# Mutational analysis of a nanobody against a Rieske domain protein

The target is a Rieske domain-containing protein from Cytophagales. The site combines strands and loops near its C-terminus, with acidic residues bordering a partly hydrophobic surface.

Target sequence: MMRKSLFFMLLLGACSSDLSDEAIAPASFPDEVINLNLPAYNDLRTKGWMYINNIGVRGVILYHVPNTQEYYAFERNCTFQPYEACSTVEVHSSGLFMIDPCCSSQFDFSGNPMSAPAVTPLRRYDIGKAGDNTIIITDNIF

Starting nanobody (VHH): EVQLVESGGGVVQPGGSLRLSCVASRIDISSHMMAWYRQTPGNQRDWLATIAYRGRTYYADSVKGRFTVSRDNAKNTVYLQMNSLRPEDTALYYCRDWRYGYWGQGTLVTVSS

Computed backbone of the complex, before any changes:
Amino acid sequence: MMRKSLFFMLLLGACSSDLSDEAIAPASFPDEVINLNLPAYNDLRTKGWMYINNIGVRGVILYHVPNTQEYYAFERNCTFQPYEACSTVEVHSSGLFMIDPCCSSQFDFSGNPMSAPAVTPLRRYDIGKAGDNTIIITDNIF
Amino acid sequence: EVQLVESGGGVVQPGGSLRLSCVASRIDISSHMMAWYRQTPGNQRDWLATIAYRGRTYYADSVKGRFTVSRDNAKNTVYLQMNSLRPEDTALYYCRDWRYGYWGQGTLVTVSS
Repeated sequence: MMRKSLFFMLLLGACSSDLSDEAIAPASFPDEVINLNLPAYNDLRTKGWMYINNIGVRGVILYHVPNTQEYYAFERNCTFQPYEACSTVEVHSSGLFMIDPCCSSQFDFSGNPMSAPAVTPLRRYDIGKAGDNTIIITDNIF
Repeated sequence: EVQLVESGGGVVQPGGSLRLSCVASRIDISSHMMAWYRQTPGNQRDWLATIAYRGRTYYADSVKGRFTVSRDNAKNTVYLQMNSLRPEDTALYYCRDWRYGYWGQGTLVTVSS
């Protein structure tokens, strides 16, 4: 019992042995259809990203790839200690990267970790065009 | 190396039909969201059609009702059936794997009399 903190540190440090998306809870949601012309999505056009709170495990960061008609959908559940209640990724106030304030892991806008302790990319949901001004996010992951 | 290889382009008269194929190698695309684009010189690639997980399909207004996207997972292949072709459909046609961002080399479609 007295080595409990060291045992927990070893268990917490074992992220490498359990680094698949299988460690994050499964998400099941209806296809999220987004009409980019609606005012609710103006932030995506102006800031290049926005939160979609009603899908995913802990929400989704929707990101517009600059100078393209492409988008990424990142699961907000951090890949380090994903069961911790606070393990939720947000866009840093600078707008230049994503960060989990709970563990200080940073991720670029491809979802790849930029800093420890996370070593696994953020879960991404499939997203693509579904109309001239419409995109769709599905619960199919990678 | 991962490759997407488009084929089936050619010269066809207005009102005619063509079927394009996109064969993937060294990557399994069976669960991927896949798309078709086309490009004319000096312009961005224009999105035409998407086939999503479990086979749902979506189309740009300019091709809806004339073009059909489909896939054959056993052949690791995506198709674009193009009917009622018009001169403005003349372009280089590309297949895209959205998941990893791969593009094919393109196949040229020319619609002329």

All structures and effects on binding described here are predicted by computation, and none is measured. Numbering is sequential along each chain, not by an antibody scheme, and residues belong to the binder unless assigned to the target. Each step mutates the template, the best design so far, and is compared with it.

## CDR1 and CDR3 at the central target strand

Step 1 combines M33I and W98Y and is predicted to improve binding. W98 lies against target E70, whereas Y98 meets target G128 and K129. I33 keeps methionine's contacts with target D126, I127 and G128 but trades target I136 for T138, and D61 loses its contacts with the like-charged target D132. This step alone cannot separate the mutations, and both enter the template.

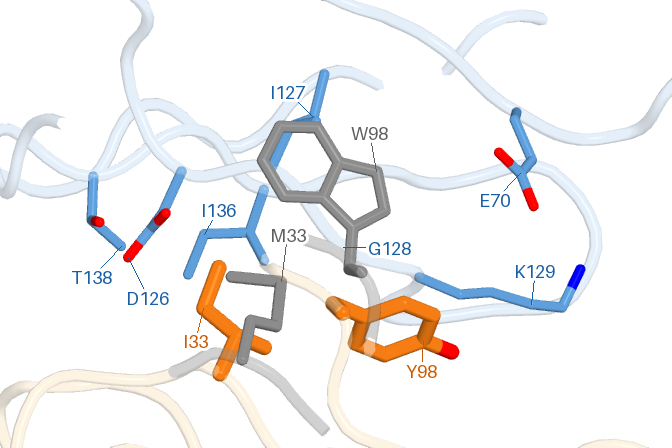
M33I and W98Y near target E70, D126 to K129, I136 and T138, with old side chains gray, new ones orange and target residues blue. Dashes in these pictures mark polar contacts in a single prediction; only those that persist from model to model count as bonds in the text.

Step 2, the reversion I33M, gives a predicted gain and is carried forward. The longer methionine again reaches target I136, and Y98 now hydrogen-bonds to the backbone of target K129. The template differs from the start only by W98Y, so tyrosine is favored over tryptophan, plausibly because it fits against the strand and offers a hydroxyl to its backbone.

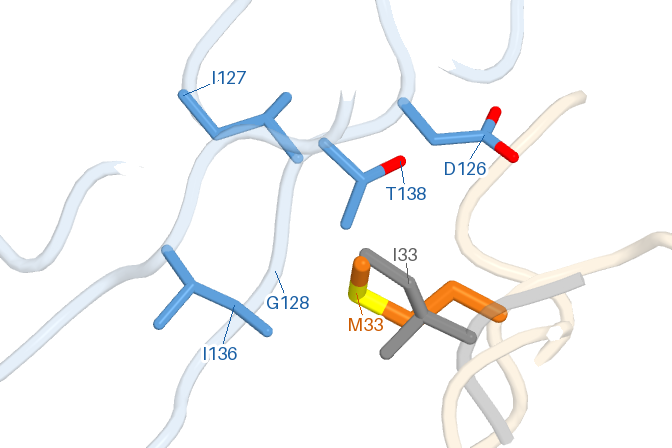
I33M beside target D126, I127, G128, I136 and T138.

Step 3 introduces I29V, A52T and Y98L, and the predicted effect is strongly negative. Position 29 has no steady contact before or after, and T52 adds one with target T138. L98 only grazes the strand and cannot form the hydroxyl bond to target K129, a likely cause of the loss. The template is unchanged.

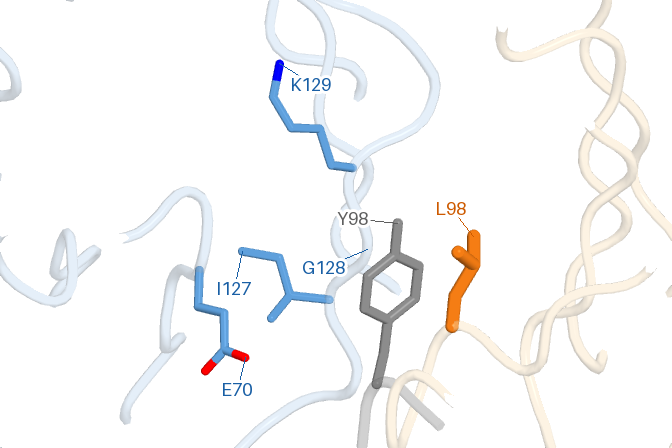
Y98L with target E70, I127, G128 and K129.

Step 4 pairs I29V and A52T with R99Y, and the variant is expected to be a stronger binder. The salt bridge from R99 to target D126 disappears, but Y99 makes backbone hydrogen bonds with target R124 and D126 and rests against both, as well as target F142. T52 again meets target T138, while S31 and H32 close in on target F142. All three mutations enter the template. Their shares are unresolved, but since V29 and T52 are tolerated here, Y98L is the probable liability in step 3.

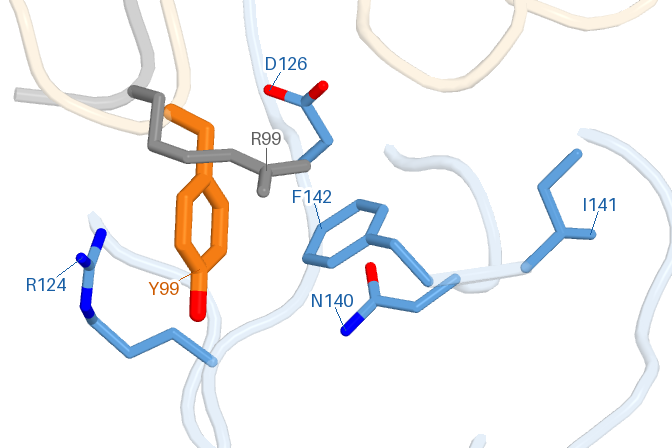
R99Y among target R124, D126, N140, I141 and F142.

## The three CDRs across the strands and C-terminal tail

In step 5, S31R, Y58R and Y98L produce a large predicted loss. No reliable bound arrangement emerges, so the new contacts are unknown. In the template, S31 adjoins target I141 and F142, and Y58 covers target A130 and I136. These nonpolar surfaces probably suit arginine poorly, and the Y98 hydroxyl is again missing.

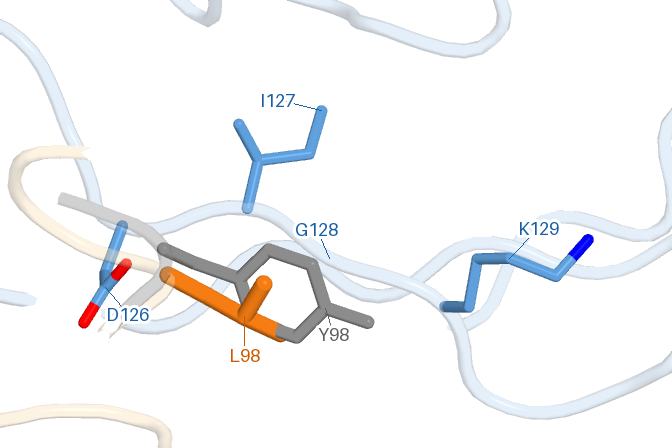
Y98L, with the variant laid onto the template's pose, beside target D126 to K129.

Step 6, with S31P, T52L and Y98D, is far inferior by the score. P31 retains target F142 but not I141, and L52 reaches target I136 as well as T138. D98 scarcely touches the strand, and Y53 loses its packing against target T138, D139 and I141. A short carboxylate is probably a poor substitute for the ring, although the other mutations may also disturb the fit.

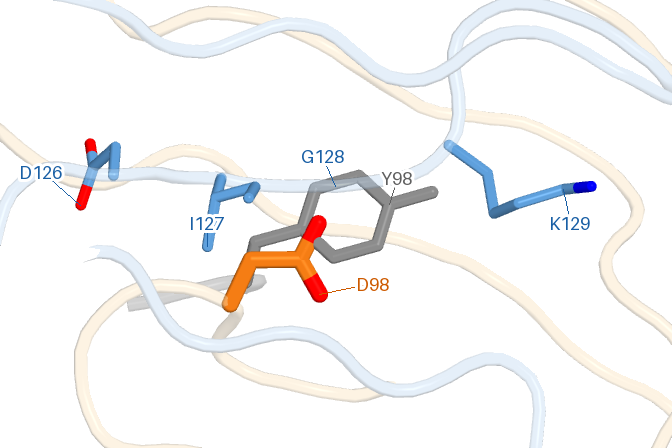
Y98D next to target D126, I127, G128 and K129.

Step 7 tests S30Y alone, and the predicted effect is neutral. Serine only brushes target I141 and tyrosine finds no lasting partner, which suggests a peripheral position. The template keeps S30.

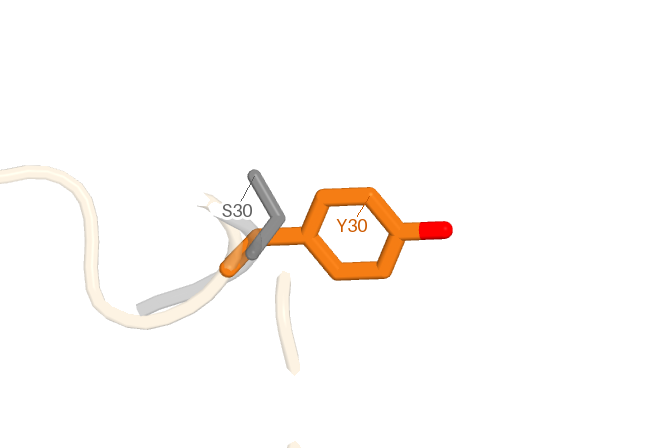
S30Y, with no target residue close enough to be drawn.

Step 8 makes Y53L, Y58F and Y99G, which together are predicted to impair binding severely. F58 preserves the contacts with target A130 and I136. L53 meets target N140 instead of T138, D139 and I141, and the hydrogen bond to target D139 is gone. G99 loses the backbone hydrogen bonds and nearly all of tyrosine's packing, so positions 53 and 99 are the likelier causes.

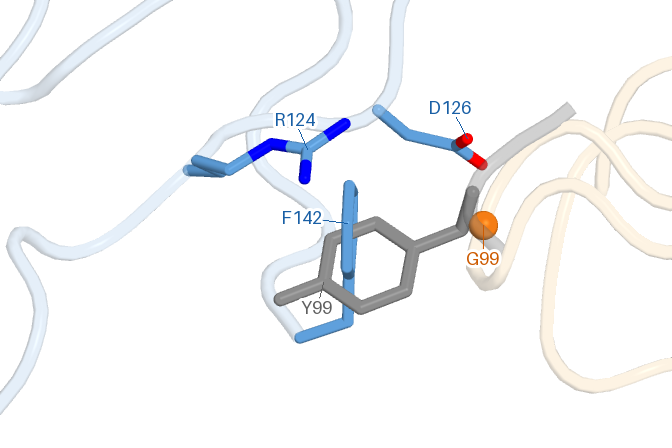
Y99G with target R124, D126 and F142.

For step 9, comprising S31V, H32I and Y98E, the predicted loss is large. V31 keeps serine's partners, but I32 leaves target F142. E98 loses the bond to target K129 and only skims target D126 and I127, where its charge may be unwelcome. A new salt bridge between R56 and target D31 does not compensate.

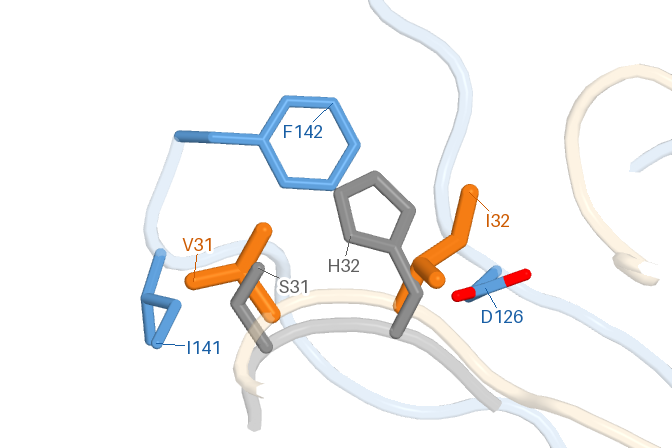
S31V and H32I near target D126, I141 and F142.

Step 10 combines Y58L and Y98W, and the variant is expected to be a much weaker binder. It cannot be placed on the target with confidence, so contacts do not explain the result. Tryptophan is already less favored at 98, and the smaller leucine may cover target A130 and I136 less well.

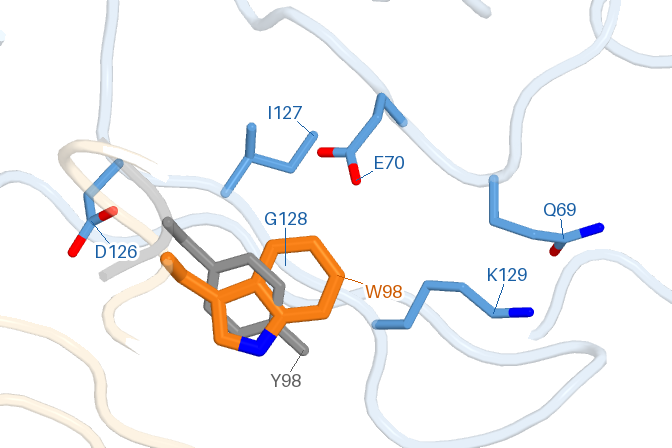
Y98W with target Q69, E70 and D126 to K129.

Step 11 brings R56Y, Y98K and Y99P, with a strongly negative predicted effect. Position 56 remains at the fringe of target D31. K98 forms a salt bridge with target E70 but gives up the strand contacts. P99 still touches target D126 and F142, yet the backbone hydrogen bonds vanish, perhaps because proline constrains the loop and has no amide hydrogen.

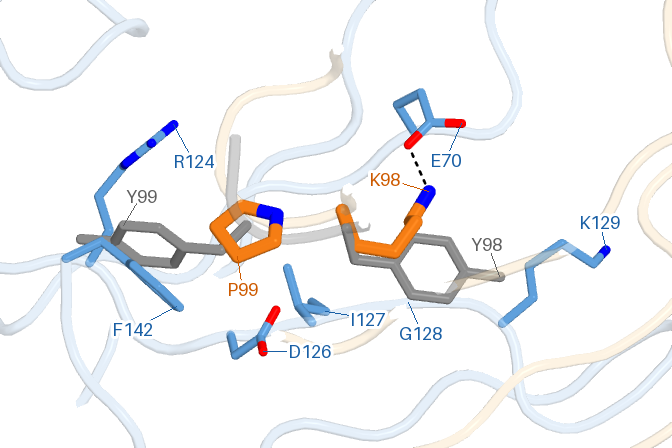
Y99P and Y98K among target E70, R124, D126 to K129 and F142.

## CDR2 and CDR3 around the target aspartates

Step 12, R54N, leaves predicted binding about the same. R54 forms salt bridges with target D31 and D139 and a hydrogen bond to the backbone of target F29. N54 instead hydrogen-bonds to target D31, while R56 gains a salt bridge to that residue, which may offset the lost interactions. The template retains R54.

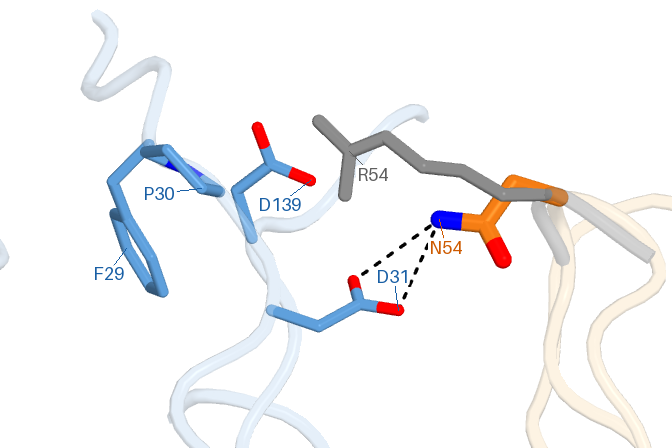
R54N beside target F29, P30, D31 and D139.

Step 13, with S31M and Y99D, is inferior by the score. D99 still touches target F142 but loses the backbone hydrogen bonds and places a negative charge near target D126, where repulsion is likely. M31 exchanges contact with target I141 and F142 for a backbone hydrogen bond with target N140. Either mutation could contribute.

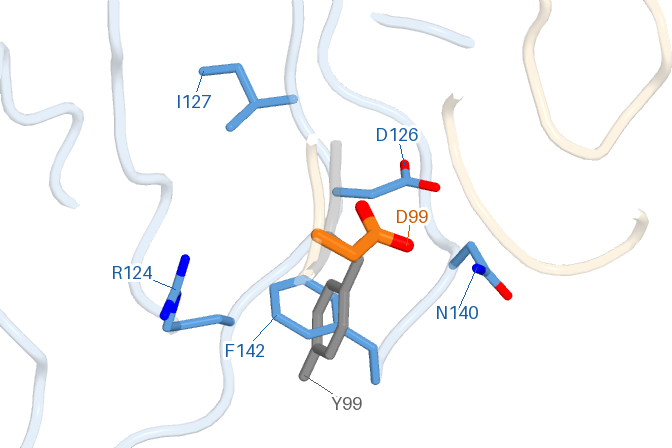
Y99D near target R124, D126, I127, N140 and F142.

In step 14, S31V, Y53F and Y99I are predicted to impair binding greatly. F53 lacks the hydroxyl for bonding to target D139, and both it and V31 now engage target N140. I99 keeps target D126 and F142 but loses target R124 and the backbone hydrogen bonds, suggesting that hydrophobic contact alone does not replace tyrosine.

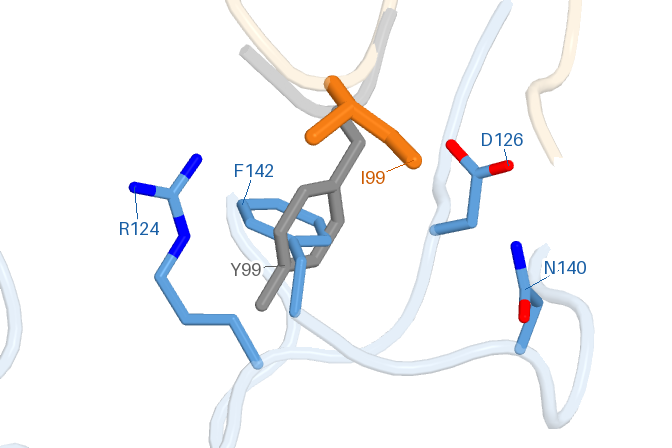
Y99I with target R124, D126, N140 and F142.

Step 15, the single mutation T52G, gives a large predicted loss. Glycine has no side chain to meet target T138, and the effect spreads: Y53 no longer lies against target D139 and I141, and S31 also leaves target I141. Threonine probably both fills space and steadies CDR2, which glycine would make more flexible.

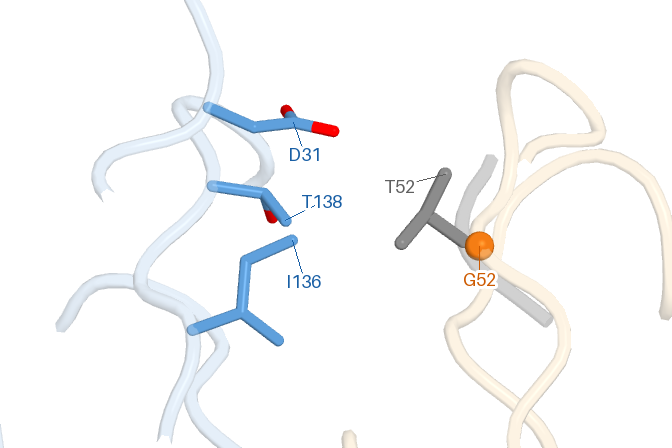
T52G beside target D31, I136 and T138.

## The complete interface

The best design is the template from step 4, carrying I29V, A52T, W98Y and R99Y. It is expected to be a much stronger binder than the start, and its interface is predicted with confidence.

Final sequence: EVQLVESGGGVVQPGGSLRLSCVASRIDVSSHMMAWYRQTPGNQRDWLATITYRGRTYYADSVKGRFTVSRDNAKNTVYLQMNSLRPEDTALYYCRDYYYGYWGQGTLVTVSS

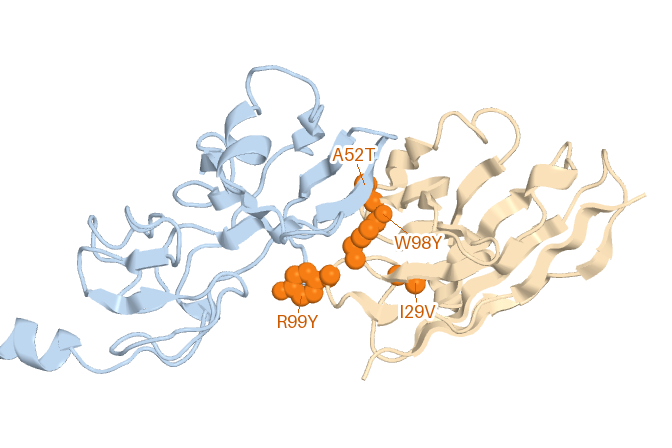
The final complex, with the target pale blue, the binder pale orange and side chains that differ from the start as orange spheres.

The predictions favor a binder that covers the target from R124 to G131 and hydrogen-bonds along it. Tyrosine is preferred at 98, where it bonds to the backbone of target K129, and at 99, where it spans target R124, D126 and F142. Position 33 favors flexible methionine over isoleucine, and position 52 favors threonine against target T138. Y53 adds a ring and a hydroxyl near target D139, while W47, T50 and Y58 hold the region around target K129 and A130, and R96 pairs with target E70.

Positions 30 and 54 each tolerate the one substitution tried. The predictions disfavor glycine at 52 and designs with charged or aliphatic residues at 98 or 99, even when a new salt bridge forms. Because those replacements all occur alongside other mutations, the case against them rests on the recurring pattern.